# Fitting a minibinder to the strands and loops of YwaE

Let's begin with the surface our binder covers. It is a patch of short strands, their neighbouring loops and parts of the adjoining helices, where aromatic side chains lie among charged ones. It belongs to YwaE, an uncharacterized HTH-type transcriptional regulator from Bacillus subtilis.

Here is the target: MERSHQHQQLRKEEHDTLSKLKQMPVESLNLEAISIATNLYRSAQRLRVKMETEVLSTYNLSWTAFSILYDLWVWGALETRKIAELSGISTATASNVIKTLEKKSFCRKSIDTRDRRLVFVSITDSGKQAIEELYPEFHKGETELIAGMTKDEQKILTGLLRKVADNLHTT

And here is the starting minibinder, 64 residues long: EKMTKEEALEKLKKAKDPQEVAIAMYNFFKDTGIDIDKLYELQRAAGGDLEKLKEALEKFIKSL

Here is the predicted structure of the unmutated complex.
């Protein structure tokens, strides 16, 4: 009963907000799109904070630092511009995060002698070990994220999120 | 100073880690105008296995 009451209260607050938005001078409001965008953003923020606090704090890693280390673990070695592309961040931000990972001995960089703007980054054995220690707890958090969903619901959500991601691409 | 096909194959053979492979192949793909996305495709398919990556790249370069 307590959980049902809290759930109903949150829906009322969301409903009241959407009702207020109907007062905006727009020809057509898609209330479902507003609700989806709001919940997507809020859920992503809560997931990031949870993982950074409960899992990634073991090595004082941000979500972005862990994501870059994970990509290096999957790919072996990458040029800095590709790392930035995969993470959806600027090259300058990627370089700063890579420097942090290098200080922790989780990756190593090499500057191309022919073009000093090209920096290649590879994961070290220490970085591989960090991923292997963190990932089981990180995956436990991913599993908790979908608690209460059937397998069919998980498949539908995955497909829908891919559609959302595709709609956000740039030309 | 462009890297030749023969030089690329030699550097690939001598590479001791994924970083050396990436540097040599990036320079070769740049010099020959091959889309760098092909290198990334082969890296992902190899899954971090250095010898699988070398074999895939060798086969690709020889096909040029």
């Amino acid at each position: 009963m307590e959980r049902s009451h809290q759930h109903q209260q949150l829906r009322k607050e969301e409903h009241d907000t959407l009702s207020k938005l109907k007062q905006m001078p727009v020809e057509s409001l898609n209330l479902e799109a507003i609700s989806i965008a709001t919940n997507l953003y809020r859920s992503a923020q809560r997931l990031r904070v949870k993982m950074e606090t409960e899992v990634l704090s073991t090595y004082n890693l941000s979500w972005t630092a862990f994501s870059i280390l994970y990509d290096l673990w999957v790919w072996g070695a990458l040029e800095t511009r590709k790392i930035a592309e995969l993470s959806g961040i600027s090259t300058a931000t990627a370089s700063n995060v890579i420097k942090t990972l290098e200080k922790k001995s989780f990756c190593r960089k090499s500057i191309d002698t022919r073009d000093r703007r090209l920096v290649f980054v590879s994961i070290t054995d220490s970085g591989k070990q960090a991923i292997e220690e963190l990932y089981p707890e990180f995956h436990k958090g991913e599993t908790e994220l979908i608690a209460g969903m059937t397998k069919d619901e998980q498949k539908i959500l995955t497909g829908l999120l891919r559609k959302v991601a595709d709609n956000l691409h740039t030309t | 100073e462009k890297m030749t096909k023969e030089e690329a194959l030699e550097k690939l053979k001598k590479a001791k880690d994924p970083q050396e492979v990436a540097i040599a192949m990036y320079n070769f793909f740049k010099d020959t105008g091959i889309d760098i996305d092909k290198l990334y495709e082969l890296q992902r398919a190899a899954g971090g296995d250095l010898e699988k990556l070398k074999e895939a790249l060798e086969k690709f370069i020889k096909s040029l």

The binder's second helix lies across target F120 and reaches the target loop carrying D112 and R114. Its third helix covers target W75, L78 and K82. Each mutant is made from, and compared with, the best design so far, which I call the reference. All the structures and binding effects are computed, and would need experiments to confirm them.

## N27→I

We start in the second helix with N27→I, which probably lowers predicted affinity. The asparagine hydrogen-bonds to target D112 and rests against R114. Isoleucine's side chain cannot make that bond, which may be why the mutant has no reliable placement. The starting design remains the reference.

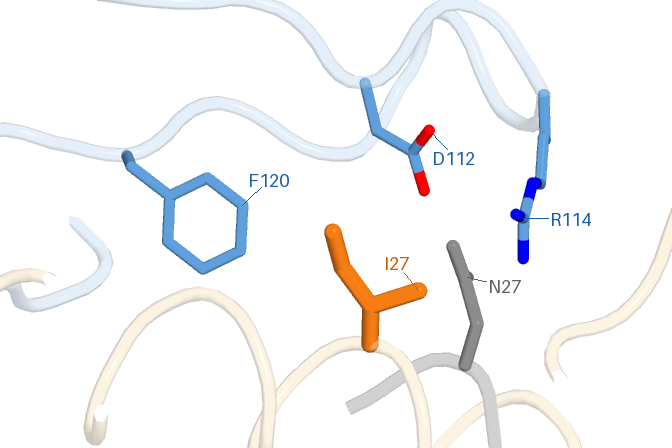
N27→I beside target D112, R114 and F120, with the old side chain gray, the new one orange and target residues blue. Each close-up shows one of several predicted models, with close polar atoms joined by dashes; the text counts only contacts that most of the models share.

## Q43→G

In the third helix, Q43→G is predicted to impair binding. Glutamine hydrogen-bonds to the backbone of target A77, while the glycine mutant's position is uncertain. Glycine both removes the side chain and tends to loosen helices, and either could matter. We keep glutamine.

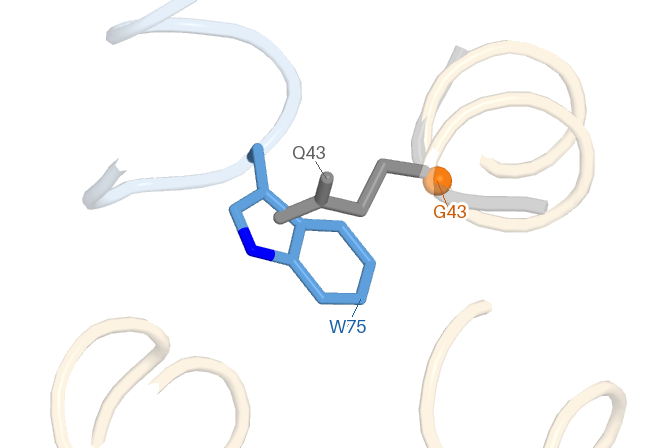
Q43→G near target W75, with the old binder laid onto the new pose.

## R44→Q

Next door, R44→Q is predicted to be tolerated. Arginine lies against target W75. The glutamine mutant cannot be placed with confidence, so its contacts cannot explain the even result. The reference stands.

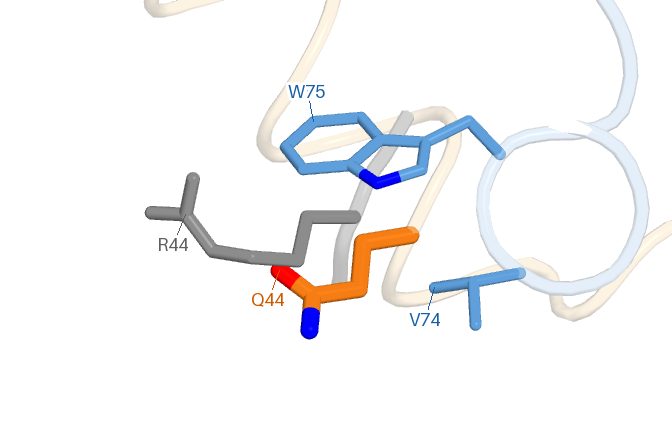
R44→Q with target V74 and W75.

## N27→D

With N27→D, the modelled interface improves. Aspartate gives up the hydrogen bond to target D112 but adds a salt bridge to R114, against which it still rests. That attraction seems to outweigh having a like charge near D112. Elsewhere, binder Q19 gains a hydrogen bond to target S122, and binder I23 touches target D112. This mutant becomes the reference.

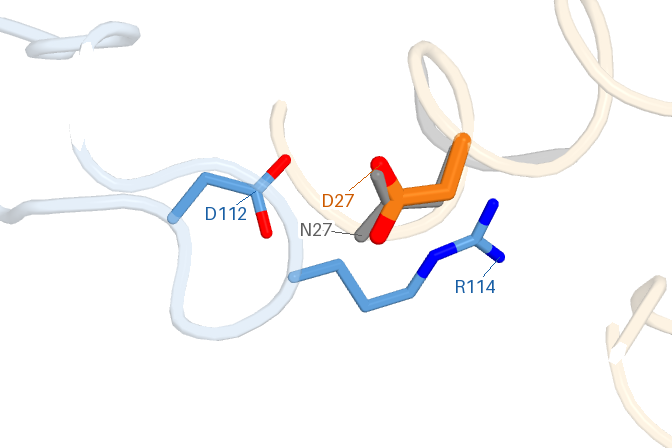
N27→D with target D112 and R114.

## I23→H

One helical turn back, I23→H leaves predicted affinity about the same. Histidine preserves isoleucine's contacts with target D112 and F120 and adds hydrogen bonds to S110 and D112. Those bonds may only repay the cost of taking polar groups out of water. Isoleucine stays.

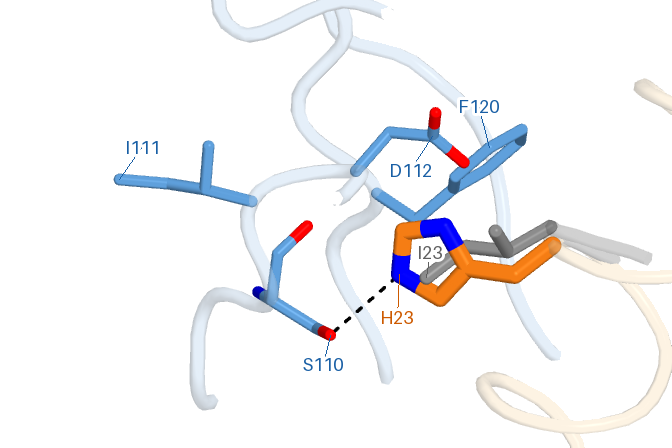
I23→H among target S110, I111, D112 and F120.

## D17→N

In the loop before the second helix, D17→N is predicted to be severely damaging. Aspartate forms a salt bridge with target R108. Asparagine has nearly the same shape but is neutral, and no dependable binding arrangement emerges. That suggests the charge matters here, and we retain it.

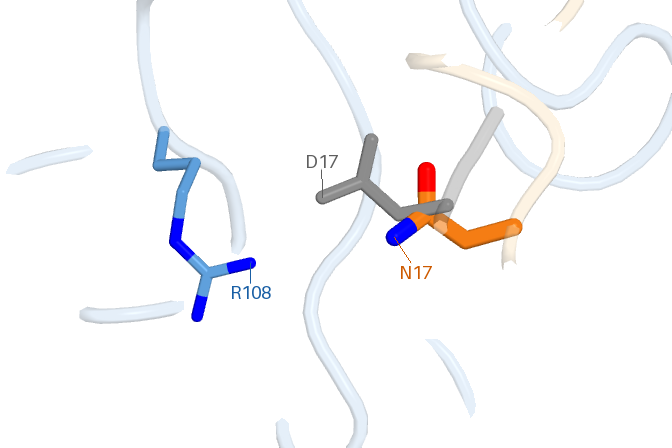
D17→N beside target R108.

## A22→F

The modelled interface holds steady with A22→F in the second helix. Alanine touches target F120, and phenylalanine also reaches A77 and L78. But other contacts go, including the salt bridge from binder D17 to target R108, so gains and losses may cancel. We stay with alanine.

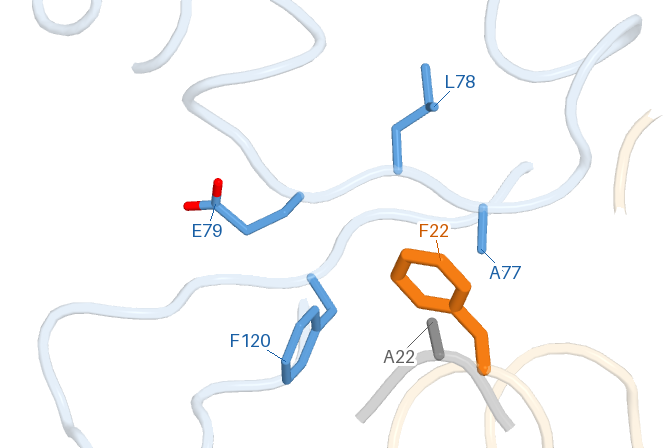
A22→F with target A77, L78, E79 and F120.

## Q43→W

Predicted affinity is far lower with Q43→W. Glutamine's hydrogen bond to the backbone of target A77 gives way to a complex with no trustworthy geometry. Since both glycine and a bulky ring do poorly, I infer that this site suits a slender polar side chain. Glutamine remains.

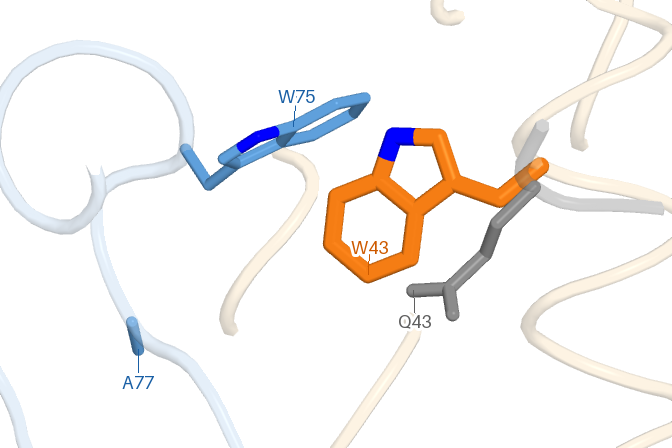
Q43→W near target W75 and A77, with the old binder superimposed on the new pose.

## I23→M

I23→M makes little difference to predicted binding. Methionine still touches target F120 and trades D112 for S110, while binder Q19 loses its hydrogen bond to target S122. The flexible chain appears to fit without adding anything, so the reference is unchanged.

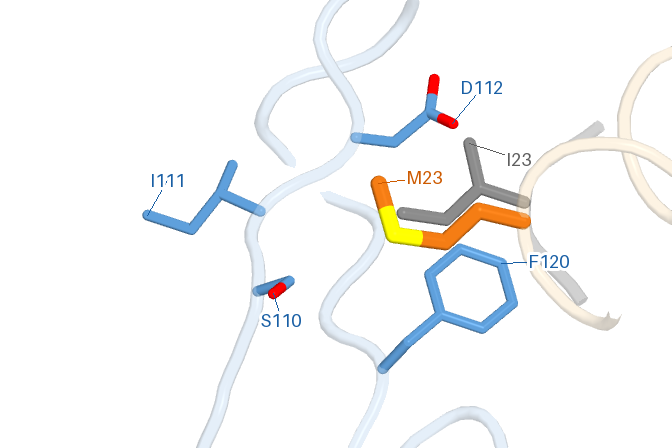
I23→M among target S110, I111, D112 and F120.

## Q19→M

Near the start of the second helix, Q19→M is predicted to improve binding. Glutamine hydrogen-bonds to target R108 and S122 and to the backbone of R108 and F120. Methionine gives up those bonds and lies across both target strands, from R108 to S110 and from F120 to S122. Broad packing by a nonpolar chain seems to be worth more here. We carry M19 forward alongside D27.

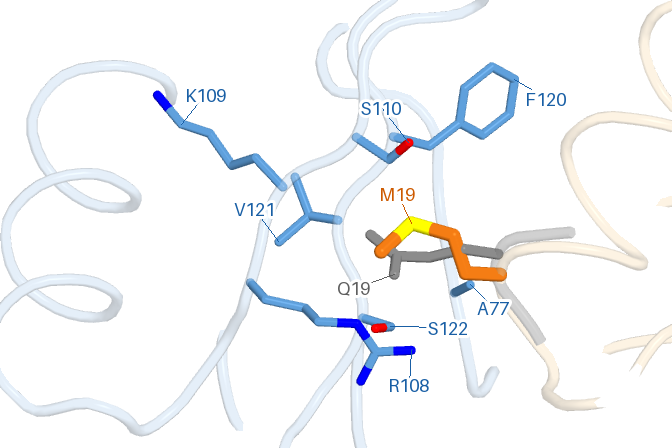
Q19→M with target A77, R108 to S110, and F120 to S122.

## I23→N

The modelled interface deteriorates sharply with I23→N. Asparagine exchanges isoleucine's contact with target F120 for a hydrogen bond to S110, and binder D17 loses its salt bridge to target R108. The new bond is apparently poor compensation, and we keep isoleucine.

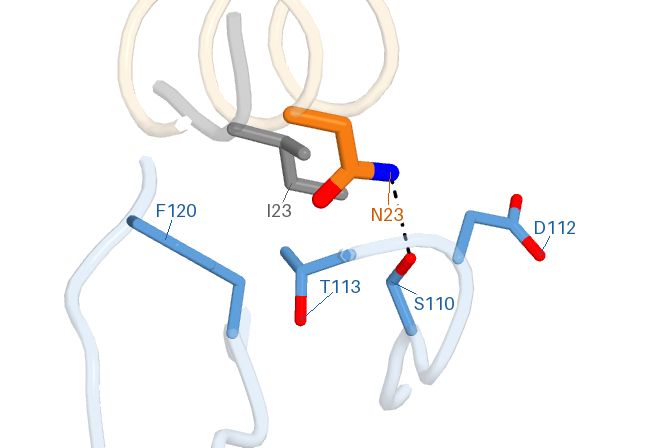
I23→N with target S110, D112, T113 and F120.

## Y40→L

In the third helix, Y40→L lowers predicted affinity. Tyrosine rests on target L78 and K82. Leucine still touches K82, and its backbone hydrogen-bonds to target W75, but it no longer reaches L78. An aromatic ring may span this patch better, and tyrosine stays.

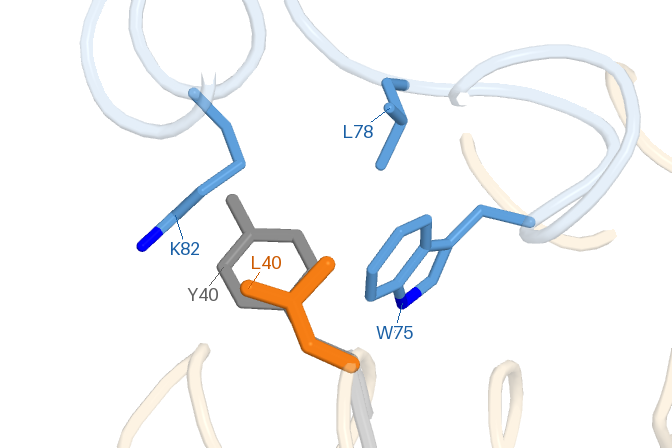
Y40→L with target W75, L78 and K82.

## D31→A

D31→A, late in the second helix, is predicted to be damaging. Aspartate forms a salt bridge with target R114, whereas alanine makes no lasting contact. Binder D27 also stops resting against that arginine. The acid seems to help hold this target loop, so it remains.

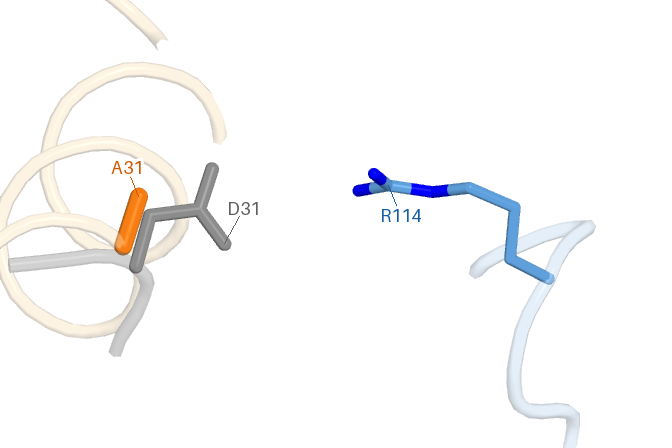
D31→A beside target R114.

## R44→I

R44→I is predicted to impair binding. Both side chains touch target W75, so the local contacts don't explain it. Binder D27 does lose its salt bridge to target R114, and a β-branched residue may suit this helix less than arginine or glutamine. We keep arginine.

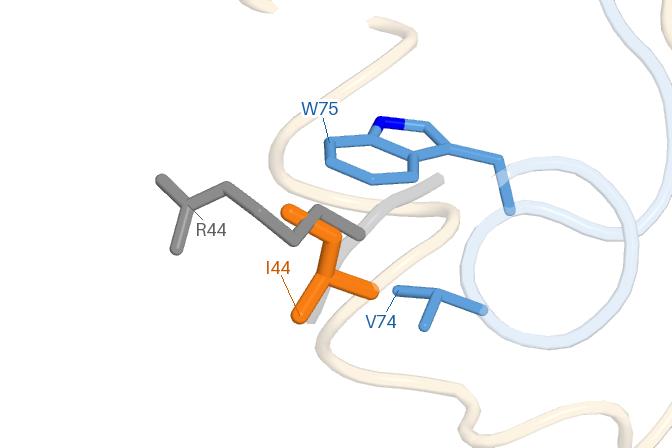
R44→I with target V74 and W75.

## M19→K

With M19→K, predicted affinity is much lower. Methionine spreads over the target's strands, while the lysine mutant finds no convincing placement. A plausible reason is that lysine brings a positive charge into a closely packed site beside target R108. Methionine stays.

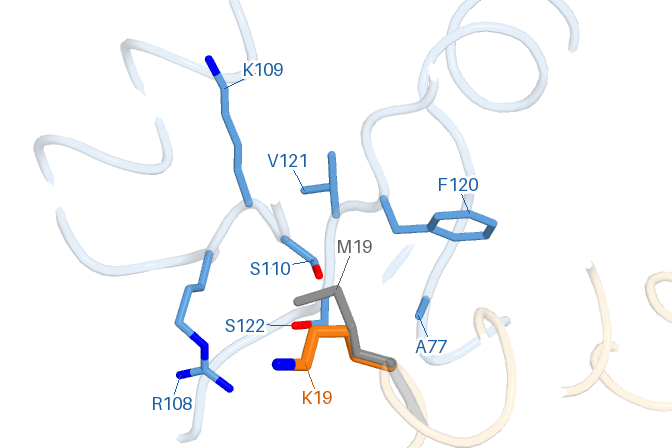
M19→K with target A77, R108 to S110, and F120 to S122.

## M3→Y

In the binder's opening loop, M3→Y is predicted to be tolerated. Either side chain only grazes target R114, so this position is probably too peripheral to count for much, despite some shifted contacts elsewhere. The mutation is not carried forward.

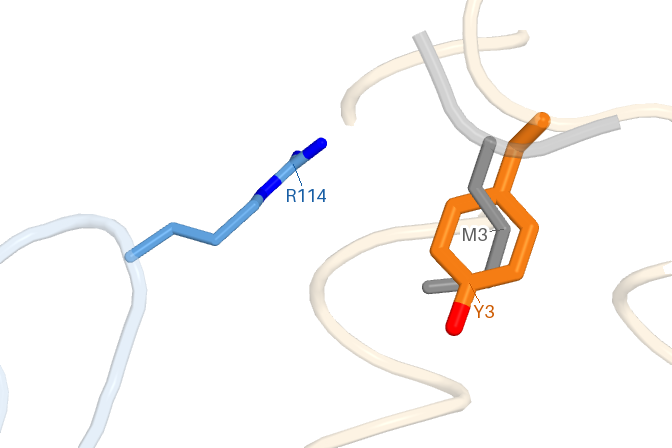
M3→Y near target R114.

## D27→H

D27→H is predicted to be advantageous. Histidine gives up aspartate's salt bridge to target R114 but still lies against it, and replaces the like-charge encounter with target D112 with packing and a hydrogen bond. It seems to suit both of these oppositely charged neighbours. Binder A22 and Y26 also gain contacts with target A77 and E79, respectively. This is our new reference.

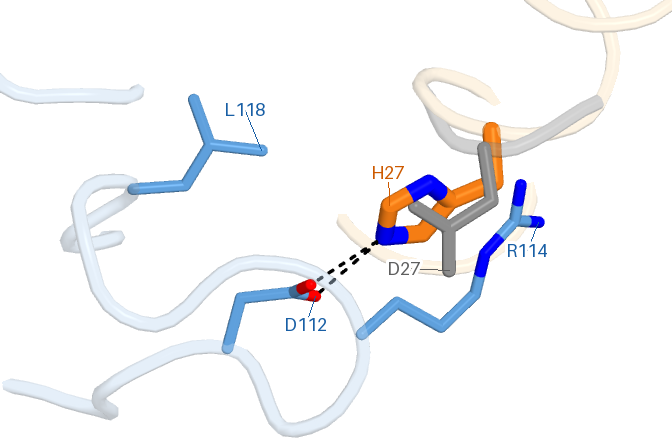
D27→H with target D112, R114 and L118.

## Y40→W

Predicted affinity hardly moves with Y40→W. Tryptophan keeps target L78 and K82 covered and extends its packing to W75 and E79, consistent with a preference for aromatic rings. Binder P18, M19 and A22 lose some contact, which may offset the gain. We keep tyrosine.

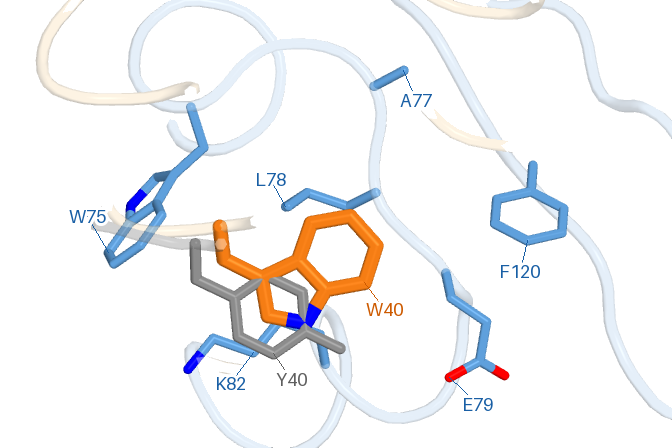
Y40→W among target W75, A77, L78, E79, K82 and F120.

## I23→L

I23→L is predicted to impair binding severely. Leucine keeps isoleucine's contact with target F120 and adds D112, so nothing local accounts for this. Further away, binder D17 and M19 lose contacts with target R108, and binder P18 leaves target G76. Perhaps the different branching shifts the helix. The reference stands.

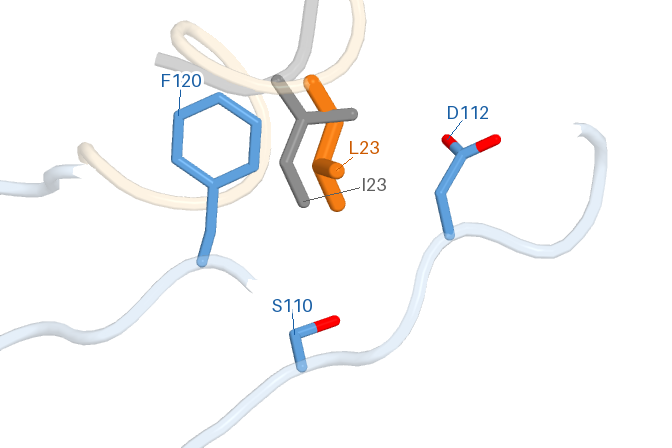
I23→L with target S110, D112 and F120.

## Q19→M/N27→H

The best design overall carries Q19→M/N27→H, with position 27 reached by way of aspartate. Its predicted affinity is far higher than the starting design's, and its interface is modelled with confidence.

Here is its sequence: EKMTKEEALEKLKKAKDPMEVAIAMYHFFKDTGIDIDKLYELQRAAGGDLEKLKEALEKFIKSL

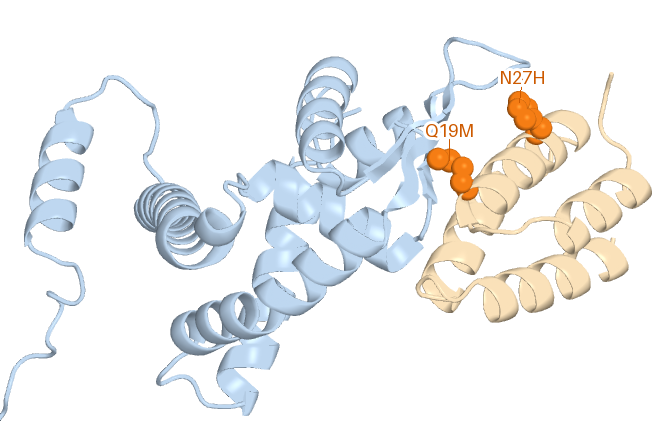
The whole complex, with the target pale blue, the binder pale orange and the side chains of Q19→M/N27→H as orange spheres.

So what does this target want? Along the binder's second helix, the predictions favor a flexible nonpolar chain at position 19, with methionine lying across the target's strands. At position 27 they favor a polar side chain that engages target D112 and R114, histidine being the best of those tried. Acids at binder positions 17 and 31 flank this stretch and pair with target R108 and R114, respectively.

In between, binder I23 and Y26 cover target F120. Position 23 also accepts histidine or methionine, while asparagine and leucine fare badly, though against later references. Chemical resemblance is a poor guide there.

On the third helix, the predictions favor an aromatic ring at position 40 over target L78 and K82, glutamine at 43 to reach the backbone of target A77, and arginine at 44 against target W75, with glutamine tolerated in its place.

They argue against removing either flanking acid, and against lysine at 19, leucine at 40, glycine or tryptophan at 43, and isoleucine at 44 and probably at 27. Larger rings at 22 and 40 add local contacts while others are lost, with no predicted gain, so judge each mutation by what happens across the whole interface.